The target is a thioredoxin-coupled arsenate reductase from an unclassified member of the Flavobacteriales.

Target sequence: MKKIIFLCTGNSCRSQMAEGFARSILSNEISIIDSAGVKAEGVNPIAVKVMSEIGIDISRQESTEISSVDFNQFDLVVTVCDNAQRTCPIILNKKIIHKNIYDPALAKGNINNQLEIYRSVRNQIECFVKEILKNYLSLCQEIN

Starting antibody Fv: VH: EVQLVESGGGLIQPGGSLRLSCAASGLTFSDNTISWVRQAPGKGLEWVSVIFERGIIRYADSVKGRFTISRDNSKNTLYLQMNSLRAEDTAVYYCARGPDPPPSWGQGTLVTVSS VL: DIQMTQSPSSLSASVGDRVTITCQASQDILNSVNWYQQKPGKAPKLLIYDADSLDTGVPSRFSGSGSGTDFTFTISSLQPEDIATYYCQQDFTPEFTFGQGTRLEIK

Structure prediction before any mutation:
């Protein structure tokens, strides 16, 4: 069983979407998937909406602070913003992967403009998560 | 022009099984979100099941474990396998694209579950 | 699961009247509401999506408004062909729940 955690600043958008994609791709029988942030800001409704558009329901996922996480239990730590990378405790002997992805919560404008930016970030996170899972699980079994 | 045609409805006893079909023209099911929506006689619309373009499937709690949505891309056909049917499953069953983008609806097929 | 509470359940109005139907979501759903018209014996037809956007070919007498939990559907001047049952639907989560419906009749 592999344990993976996704980290961002607020645990509201990017890491929540990453958790959603990873849970959608992996079986609960072979993995434990979680996420956390430097601050726990709650799951962002616009992130819920754009994930729902592709059939993934993240509305019941929890927003959790990094300070409450026992990192020793995770095999893989993935940071999706520079702030989370800098704030993440140094974890010896753990695999850590990083990619800075634009914070969609910075989007301005009406709801439709914000949705378009969230959709773009969602698609980037989907590609990143799929790449990670393919490479990470190549030693155990293939993902189809 | 998008057209959706449901078939396979009929009379069945409680506990029985039935398979509904939805044939499409003017759209490709693998590129679209497609739902089953039902309407009991004289009642409102109730969402039943959906398959998303990415292949993710969702069910209403009332049918989960008894109904299975699937598609055959070679025939451009959507199916709803209904098992362990109950009287409350009596309804007209619609196949619909959507809700995003604008839905196209079929004419519906009647399923009656009665002893 | 998100409940959509629609009111009134039925409504009678005269040709030319302004008609208003409301829908309340059990939680904040942004603008993720669709409105459908269903005439007797027919499949539902989409009128409004994203709370306030008219579908192609829908007459301008139909409109929608609202965000969050409270949504309104309006017919500015009722026509005889508007006799139907109207439904709201949320698409904020993948379980696309409908309101109970509002049956509209002409006096």
């Amino acid at each position: 069983m592999k344990k993976i955690i996704f980290l961002c600043t607020g645990n509201s958008c990017r890491s929540q979407m990453a958790e959603g994609f990873a849970r959608s791709i992996l079986s609960n029988e072979i993995s434990i998937i979680d996420s956390a942030g430097v601050k726990a800001e709650g799951v962002n409704p616009i992130a819920v909406k754009v994930m729902s558009e592709i059939g993934i329901d993240i509305s019941r996922q929890e927003s959790t602070e990094i300070s409450s996480v026992d990192f020793n239990q995770f095999d893989l730590v993935v940071t999706v913003c520079d702030n989370a990378q800098r704030t993440c405790p140094i974890i010896l002997n753990k695999k850590i992967i990083h990619k800075n992805i634009y914070d969609p919560a910075l989007a301005k404008g009406n709801i439709n403009n914000q949705l378009e930016i969230y959709r773009s970030v969602r698609n980037q996170i989907e590609c990143f998560v799929k790449e990670i899972l393919k490479n990470y699980l190549s030693l155990c079994q293939e993902i189809n | 022009e998008v057209q959706l045609v449901e078939s396979g409805g009929g009379l069945i006893q409680p506990g029985g099984s039935l398979r509904l079909s939805c044939a499409a023209s003017g759209l490709t099911f693998s590129d679209n979100t497609i739902s089953w929506v039902r309407q009991a006689p004289g009642k409102g619309l109730e969402w039943v099941s959906v398959i998303f373009e990415r292949g993710i499937i969702r069910y209403a709690d009332s049918v989960k474990g008894r109904f299975t949505i699937s598609r055959d891309n070679s025939k451009n056909t959507l199916y709803l396998q209904m098992n362990s049917l109950r009287a409350e499953d009596t309804a007209v069953y619609y196949c619909a694209r959507g809700p995003d983008p604008p839905p196209s609806w079929g004419q519906g097929t009647l399923v009656t579950v009665s002893s | 699961d998100i409940q959509m509470t629609q009111s009134p359940s039925s409504l009678s109005a005269s040709v030319g009247d302004r008609v208003t139907i409301t829908c309340q979501a059990s939680q904040d759903i942004l603008n993720s509401v669709n409105w459908y018209q269903q005439k007797p014996g027919k499949a539902p037809k989409l009128l409004i999506y994203d709370a306030d956007s008219l579908d192609t070919g829908v007459p301008s007498r139909f409109s929608g408004s609202g965000s969050g939990t409270d949504f309104t559907f309006t017919i500015s001047s009722l026509q005889p062909e508007d006799i139907a049952t109207y439904y709201c639907q949320q698409d904020f989560t993948p379980e696309f729940t409908f309101g109970q419906g509002t049956r509209l009749e002409i006096k």

The site centers on a helix spanning P45 to I54 and the following loop, G55 to R60, with helical residues such as I111 and E126 nearby. Binder residues carry H: or L: for the heavy or light chain and are numbered sequentially along each chain; target residues have no prefix. All structures and outcomes here are computed, and none has been checked by experiment. Each design edits the template, the best binder so far.

## Design 1

Does H:R54Y + L:S53N + L:D91N show enhanced predicted affinity over the starting template? No, diminished.

H:R54 rests against I54 and forms a salt bridge with E126, whereas the tyrosine finds no lasting partner. L:N91 trades a salt bridge with K49 for a hydrogen bond, and neither L:S53 nor L:N53 engages the target steadily. Losing the E126 pairing is a plausible cause, though the edits are not separated.

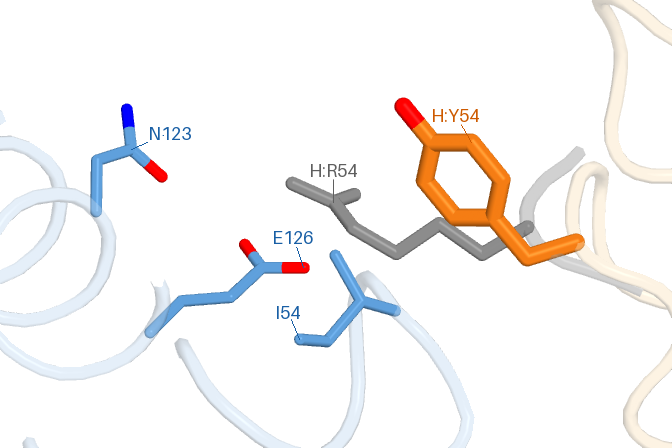
H:R54Y near I54, N123 and E126, with the old side chain gray, the new one orange and target residues blue. Only one of the repeated predictions is pictured each time, with dashes for its possible hydrogen bonds; the text goes by what most predictions agree on, which may be fewer bonds.

## Design 2

Should you expect H:R58D + L:F92K + L:P94Y to leave binding intact, or change it? Change it, much for the worse, the prediction says.

In the template, L:F92 lies against P45, V48 and K49, L:P94 against S52, G55 and D57, and H:R58 grazes G55 and D57. The variant cannot be placed reliably, so its contacts are unknown. Putting lysine near K49 and aspartate near D57 may cause repulsion.

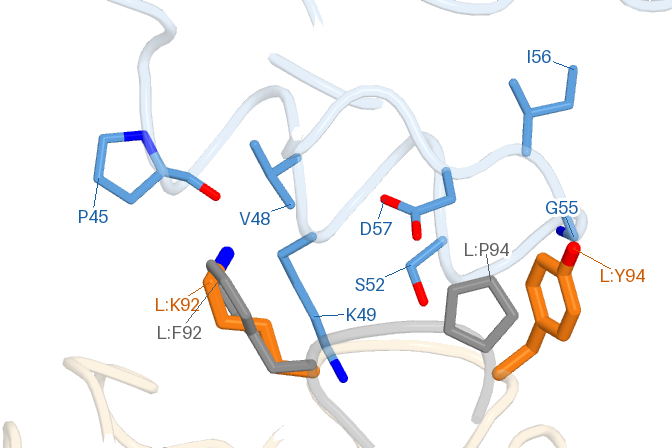
L:P94Y and L:F92K overlaid on the template's pose, near P45, V48, K49, S52 and D57.

## Design 3

Does H:R54F + L:F92W + L:P94F render the binder less effective in the model? Yes, far less effective.

No trustworthy binding position emerges. Phenylalanine cannot reproduce the H:R54 salt bridge, and two larger side chains in CDR-L3 may crowd the surface from P45 to D57.

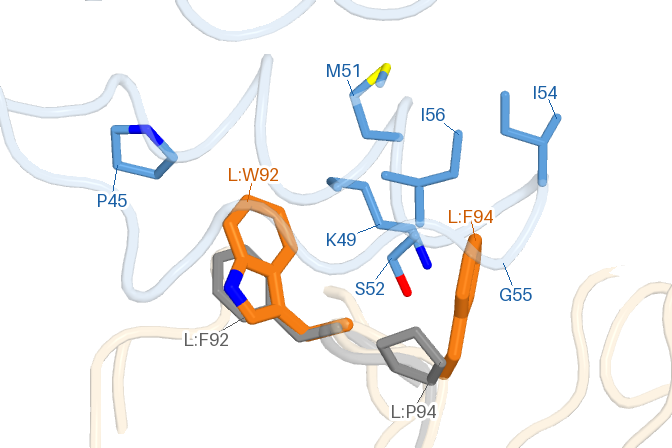
L:F92W and L:P94F overlaid on the template's pose, near P45, K49, S52 and G55.

## Design 4

Would you keep L:F92Y or drop it? Either way; predicted binding hardly shifts.

Both rings cover P45, V48 and K49, and the backbone hydrogen bond to S52 persists. The added hydroxyl appears to contribute little, and the template retains phenylalanine.

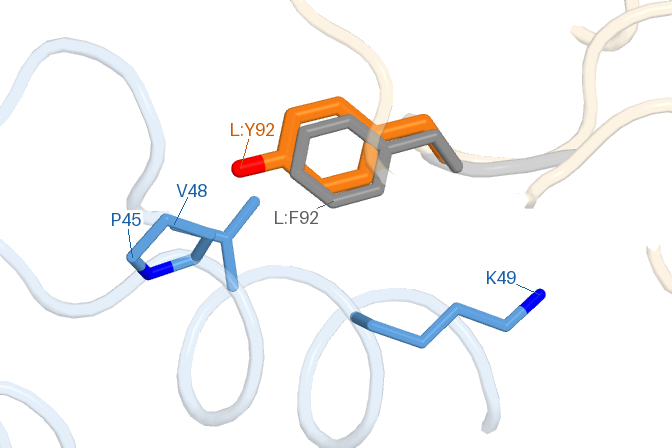
L:F92Y beside P45, V48 and K49.

## Design 5

Would H:F52V + H:I56P + L:E95Q tighten or loosen the modelled grip? Loosen it greatly.

In the template, H:F52 covers E53, I54 and G55, while H:I56 meets the target's G55 and I56. The variant's placement is uncertain. Valine may be too small to replace the ring, and proline may distort CDR-H2, outweighing any relief from removing the L:E95 charge near D57.

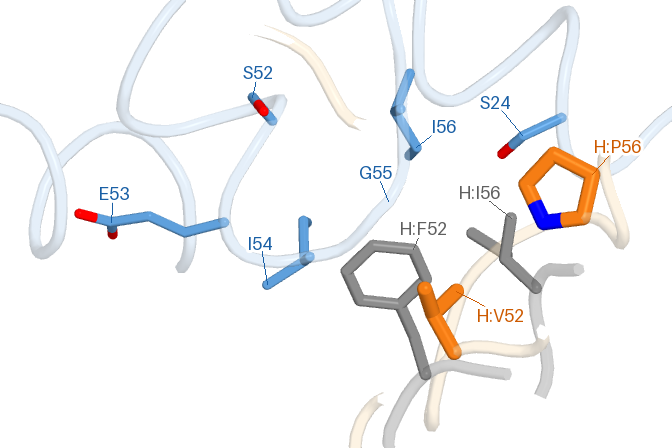
H:F52V and H:I56P with target residues S52 through I56.

## Design 6

Does L:D91H show enhanced predicted affinity over the template? Yes, enhanced, and it becomes the new template.

Histidine keeps the backbone hydrogen bond to K49 and replaces the salt bridge with another hydrogen bond. H:D100 now pairs with K49, and L:L30 reaches K49 and I111, while L:S32 loses its hydrogen bond to K49 and L:P94 slips off S52 and G55.

The gain may come from this rearrangement around K49. Design 1 shows the same shifts with asparagine yet fares worse, so either its other edits mask the benefit or the histidine ring offers something extra.

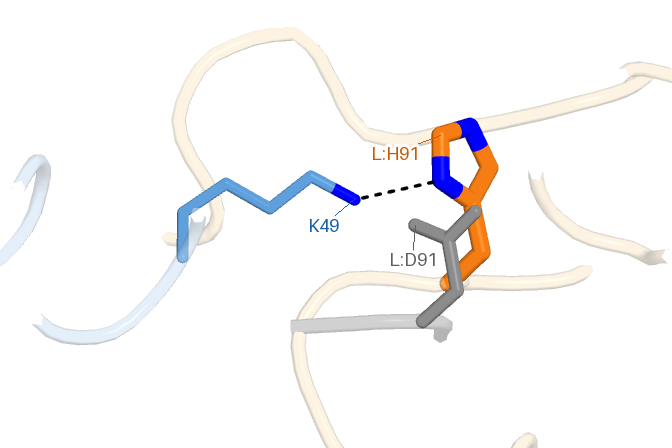
L:D91H beside K49.

## Design 7

Should you expect H:R54F to leave binding intact, or change it? Expect a change for the worse.

The ring still touches I54, but the salt bridge to E126 disappears. This single edit suggests that the charge matters and that nonpolar contact alone cannot replace it.

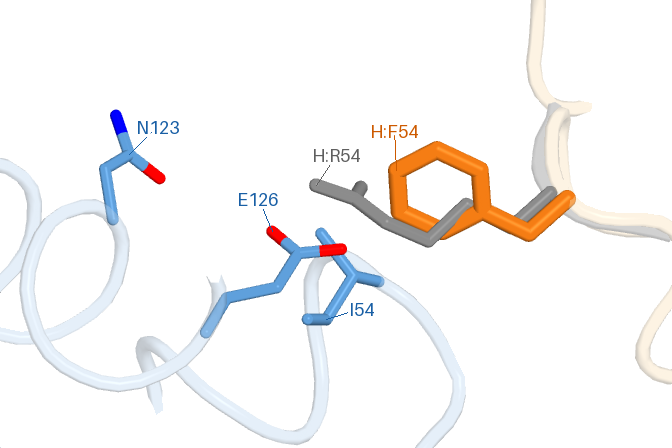
H:R54F near I54, N123 and E126.

## Design 8

Does H:R58H render the binder less effective? No, it is predicted to be more effective, and the edit joins the template.

In the current template, arginine hydrogen-bonds to the backbone of G55. Histidine does the same, and L:P94 gains contact with D57. The shorter side chain may let the target loop settle more snugly between the two chains.

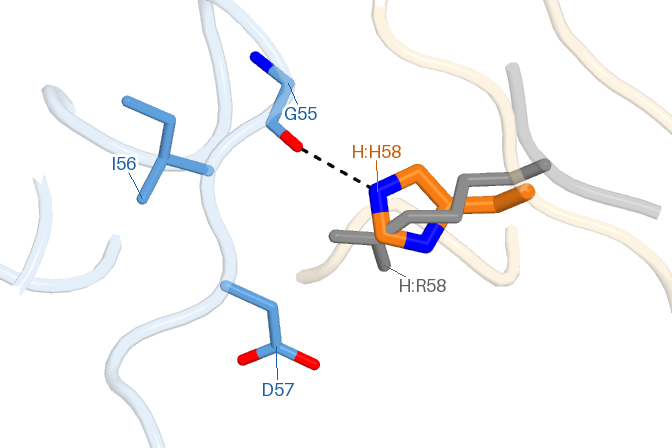
H:R58H beside target residues G55, I56 and D57.

## Design 9

Would you keep L:N31I + L:T93L + L:F96H or drop it? Keep it; computed binding improves, and all three edits enter the template.

L:N31 only brushes I111 and N112, whereas isoleucine nestles against I111, a natural hydrophobic match. L:L93, like the threonine, skims V48, S52, D57 and S59, and neither L:F96 nor L:H96 holds a steady contact. The I111 contact is the most visible explanation, but no design isolates it.

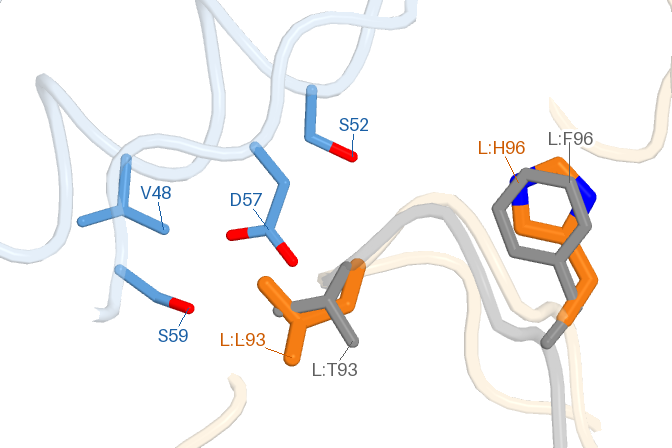
L:T93L and L:F96H with V48, S52, D57 and S59.

## Design 10

Would L:L93Q tighten or loosen the grip? Loosen it, according to the prediction.

Glutamine forms a hydrogen bond to S59 where leucine makes only glancing contacts, so the contacts alone do not explain the loss. Perhaps the new bond fails to repay the cost of stripping water from the amide.

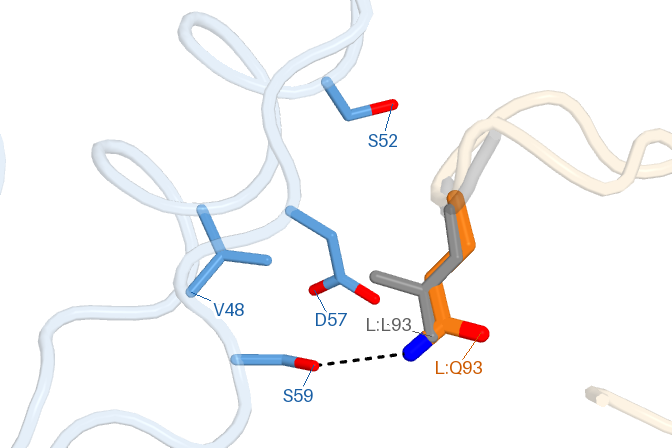
L:L93Q near V48, S52, D57 and S59.

## Design 11

Does H:D100Y show enhanced predicted affinity over the template? No, comparable, so aspartate stays.

In this template, H:D100 sits near the similarly charged E53 and no longer shows the K49 salt bridge. Tyrosine removes the charge and leans on E53. That looks helpful, and the contacts leave the lack of gain unexplained.

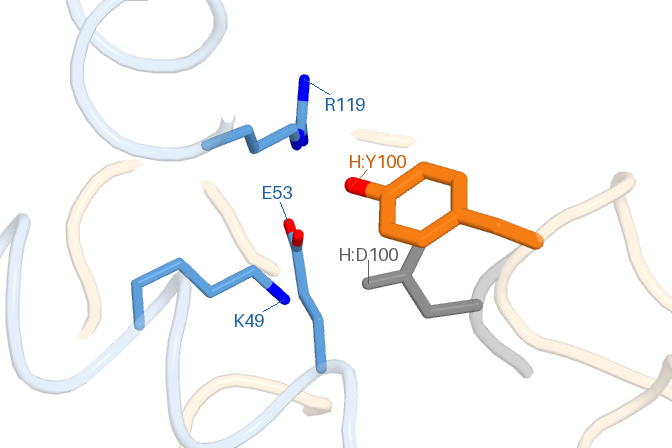
H:D100Y with K49, E53 and R119.

## Design 12

Should you expect H:F52D + H:D100I + L:L93I to leave binding intact, or change it? Expect a large change for the worse.

H:D52 touches G55 and hydrogen-bonds to its backbone, but gives up the ring's contacts with E53 and I54. H:I100 has no stable partner, and L:I93 skims the same residues as leucine. Replacing an aromatic ring with a negative charge near E53 is a likely cost, though the other edits may contribute.

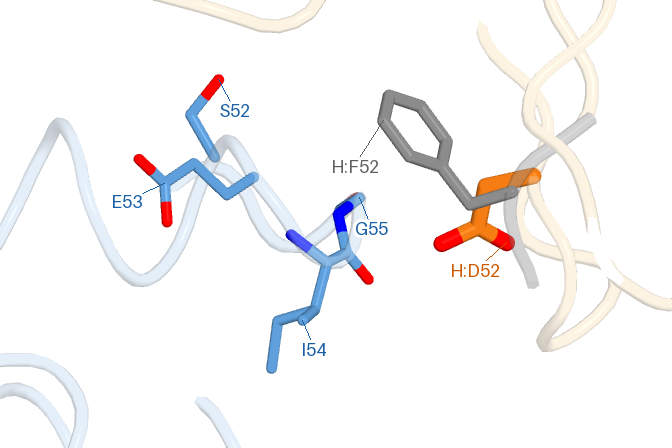
H:F52D beside S52, E53, I54 and G55.

## Design 13

Does H:R54Y + L:L30E + L:P94N render the binder less effective? Yes, predicted binding is far weaker.

The model finds no convincing arrangement. The edits remove the arginine that pairs with E126, put a charge where L:L30 meets the nonpolar P45 and I46, and replace the proline lying on S52, G55 and D57. Any of these could hurt.

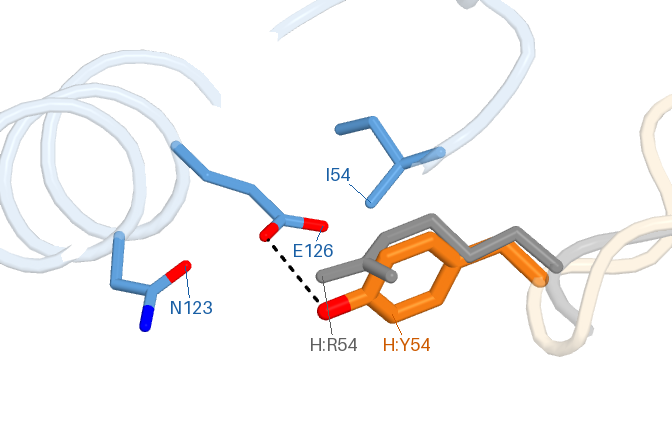
H:R54Y with I54, N123 and E126.

## Design 14

Would you keep H:I56H or drop it? Either way; modelled binding is about level, and the template keeps isoleucine.

Histidine covers the same target residues, G55 and I56, while H:R54 ends up near the similarly charged R122. The position seems to accept either shape as long as its contacts survive.

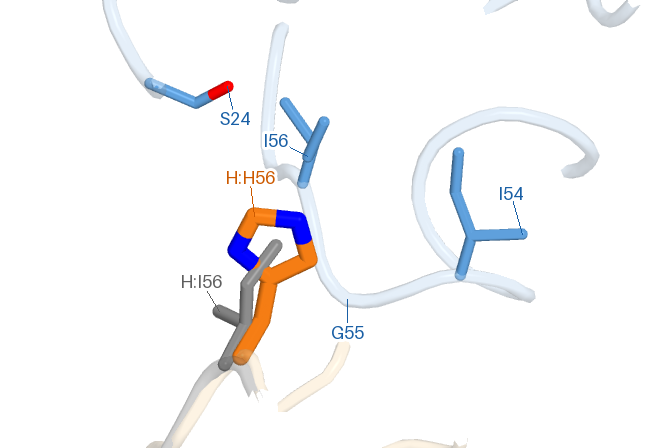
H:I56H near target residues S24, I54, G55 and I56.

## What the target favors

The best binder is design 9, which carries H:R58H + L:N31I + L:D91H + L:T93L + L:F96H and is predicted to bind far better than the start.

Final sequence: VH: EVQLVESGGGLIQPGGSLRLSCAASGLTFSDNTISWVRQAPGKGLEWVSVIFERGIIHYADSVKGRFTISRDNSKNTLYLQMNSLRAEDTAVYYCARGPDPPPSWGQGTLVTVSS VL: DIQMTQSPSSLSASVGDRVTITCQASQDILISVNWYQQKPGKAPKLLIYDADSLDTGVPSRFSGSGSGTDFTFTISSLQPEDIATYYCQQHFLPEHTFGQGTRLEIK

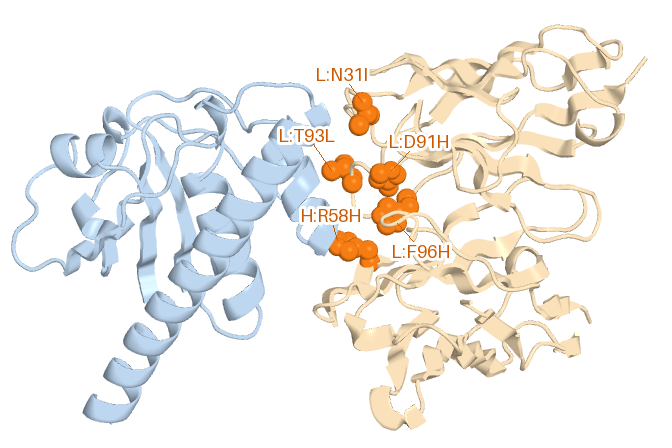
The final complex, with the target pale blue, the binder pale orange and side chains that differ from the start as orange spheres.

On the heavy chain, the predictions favor arginine at H:54 to pair with E126, an aromatic ring at H:52 over E53 to G55, and histidine at H:58 bonding to the G55 backbone. On the light chain, they favor histidine at L:91 to hydrogen-bond with K49, phenylalanine or tyrosine at L:92 against the helix, and leucine over glutamine at L:93. Nonpolar contacts from L:L30, L:I31 and L:P94 complete the interface, although these positions are edited only in combinations. H:56 tolerates histidine, and H:100 tolerates tyrosine.

The predictions argue against aromatic replacements for H:R54. Less directly, they disfavor charges at H:52, L:30 or L:92, bulky rings at L:94, and shrinking H:52 alongside a proline at H:56. An added hydrogen bond or a removed repulsion does not by itself ensure better predicted binding.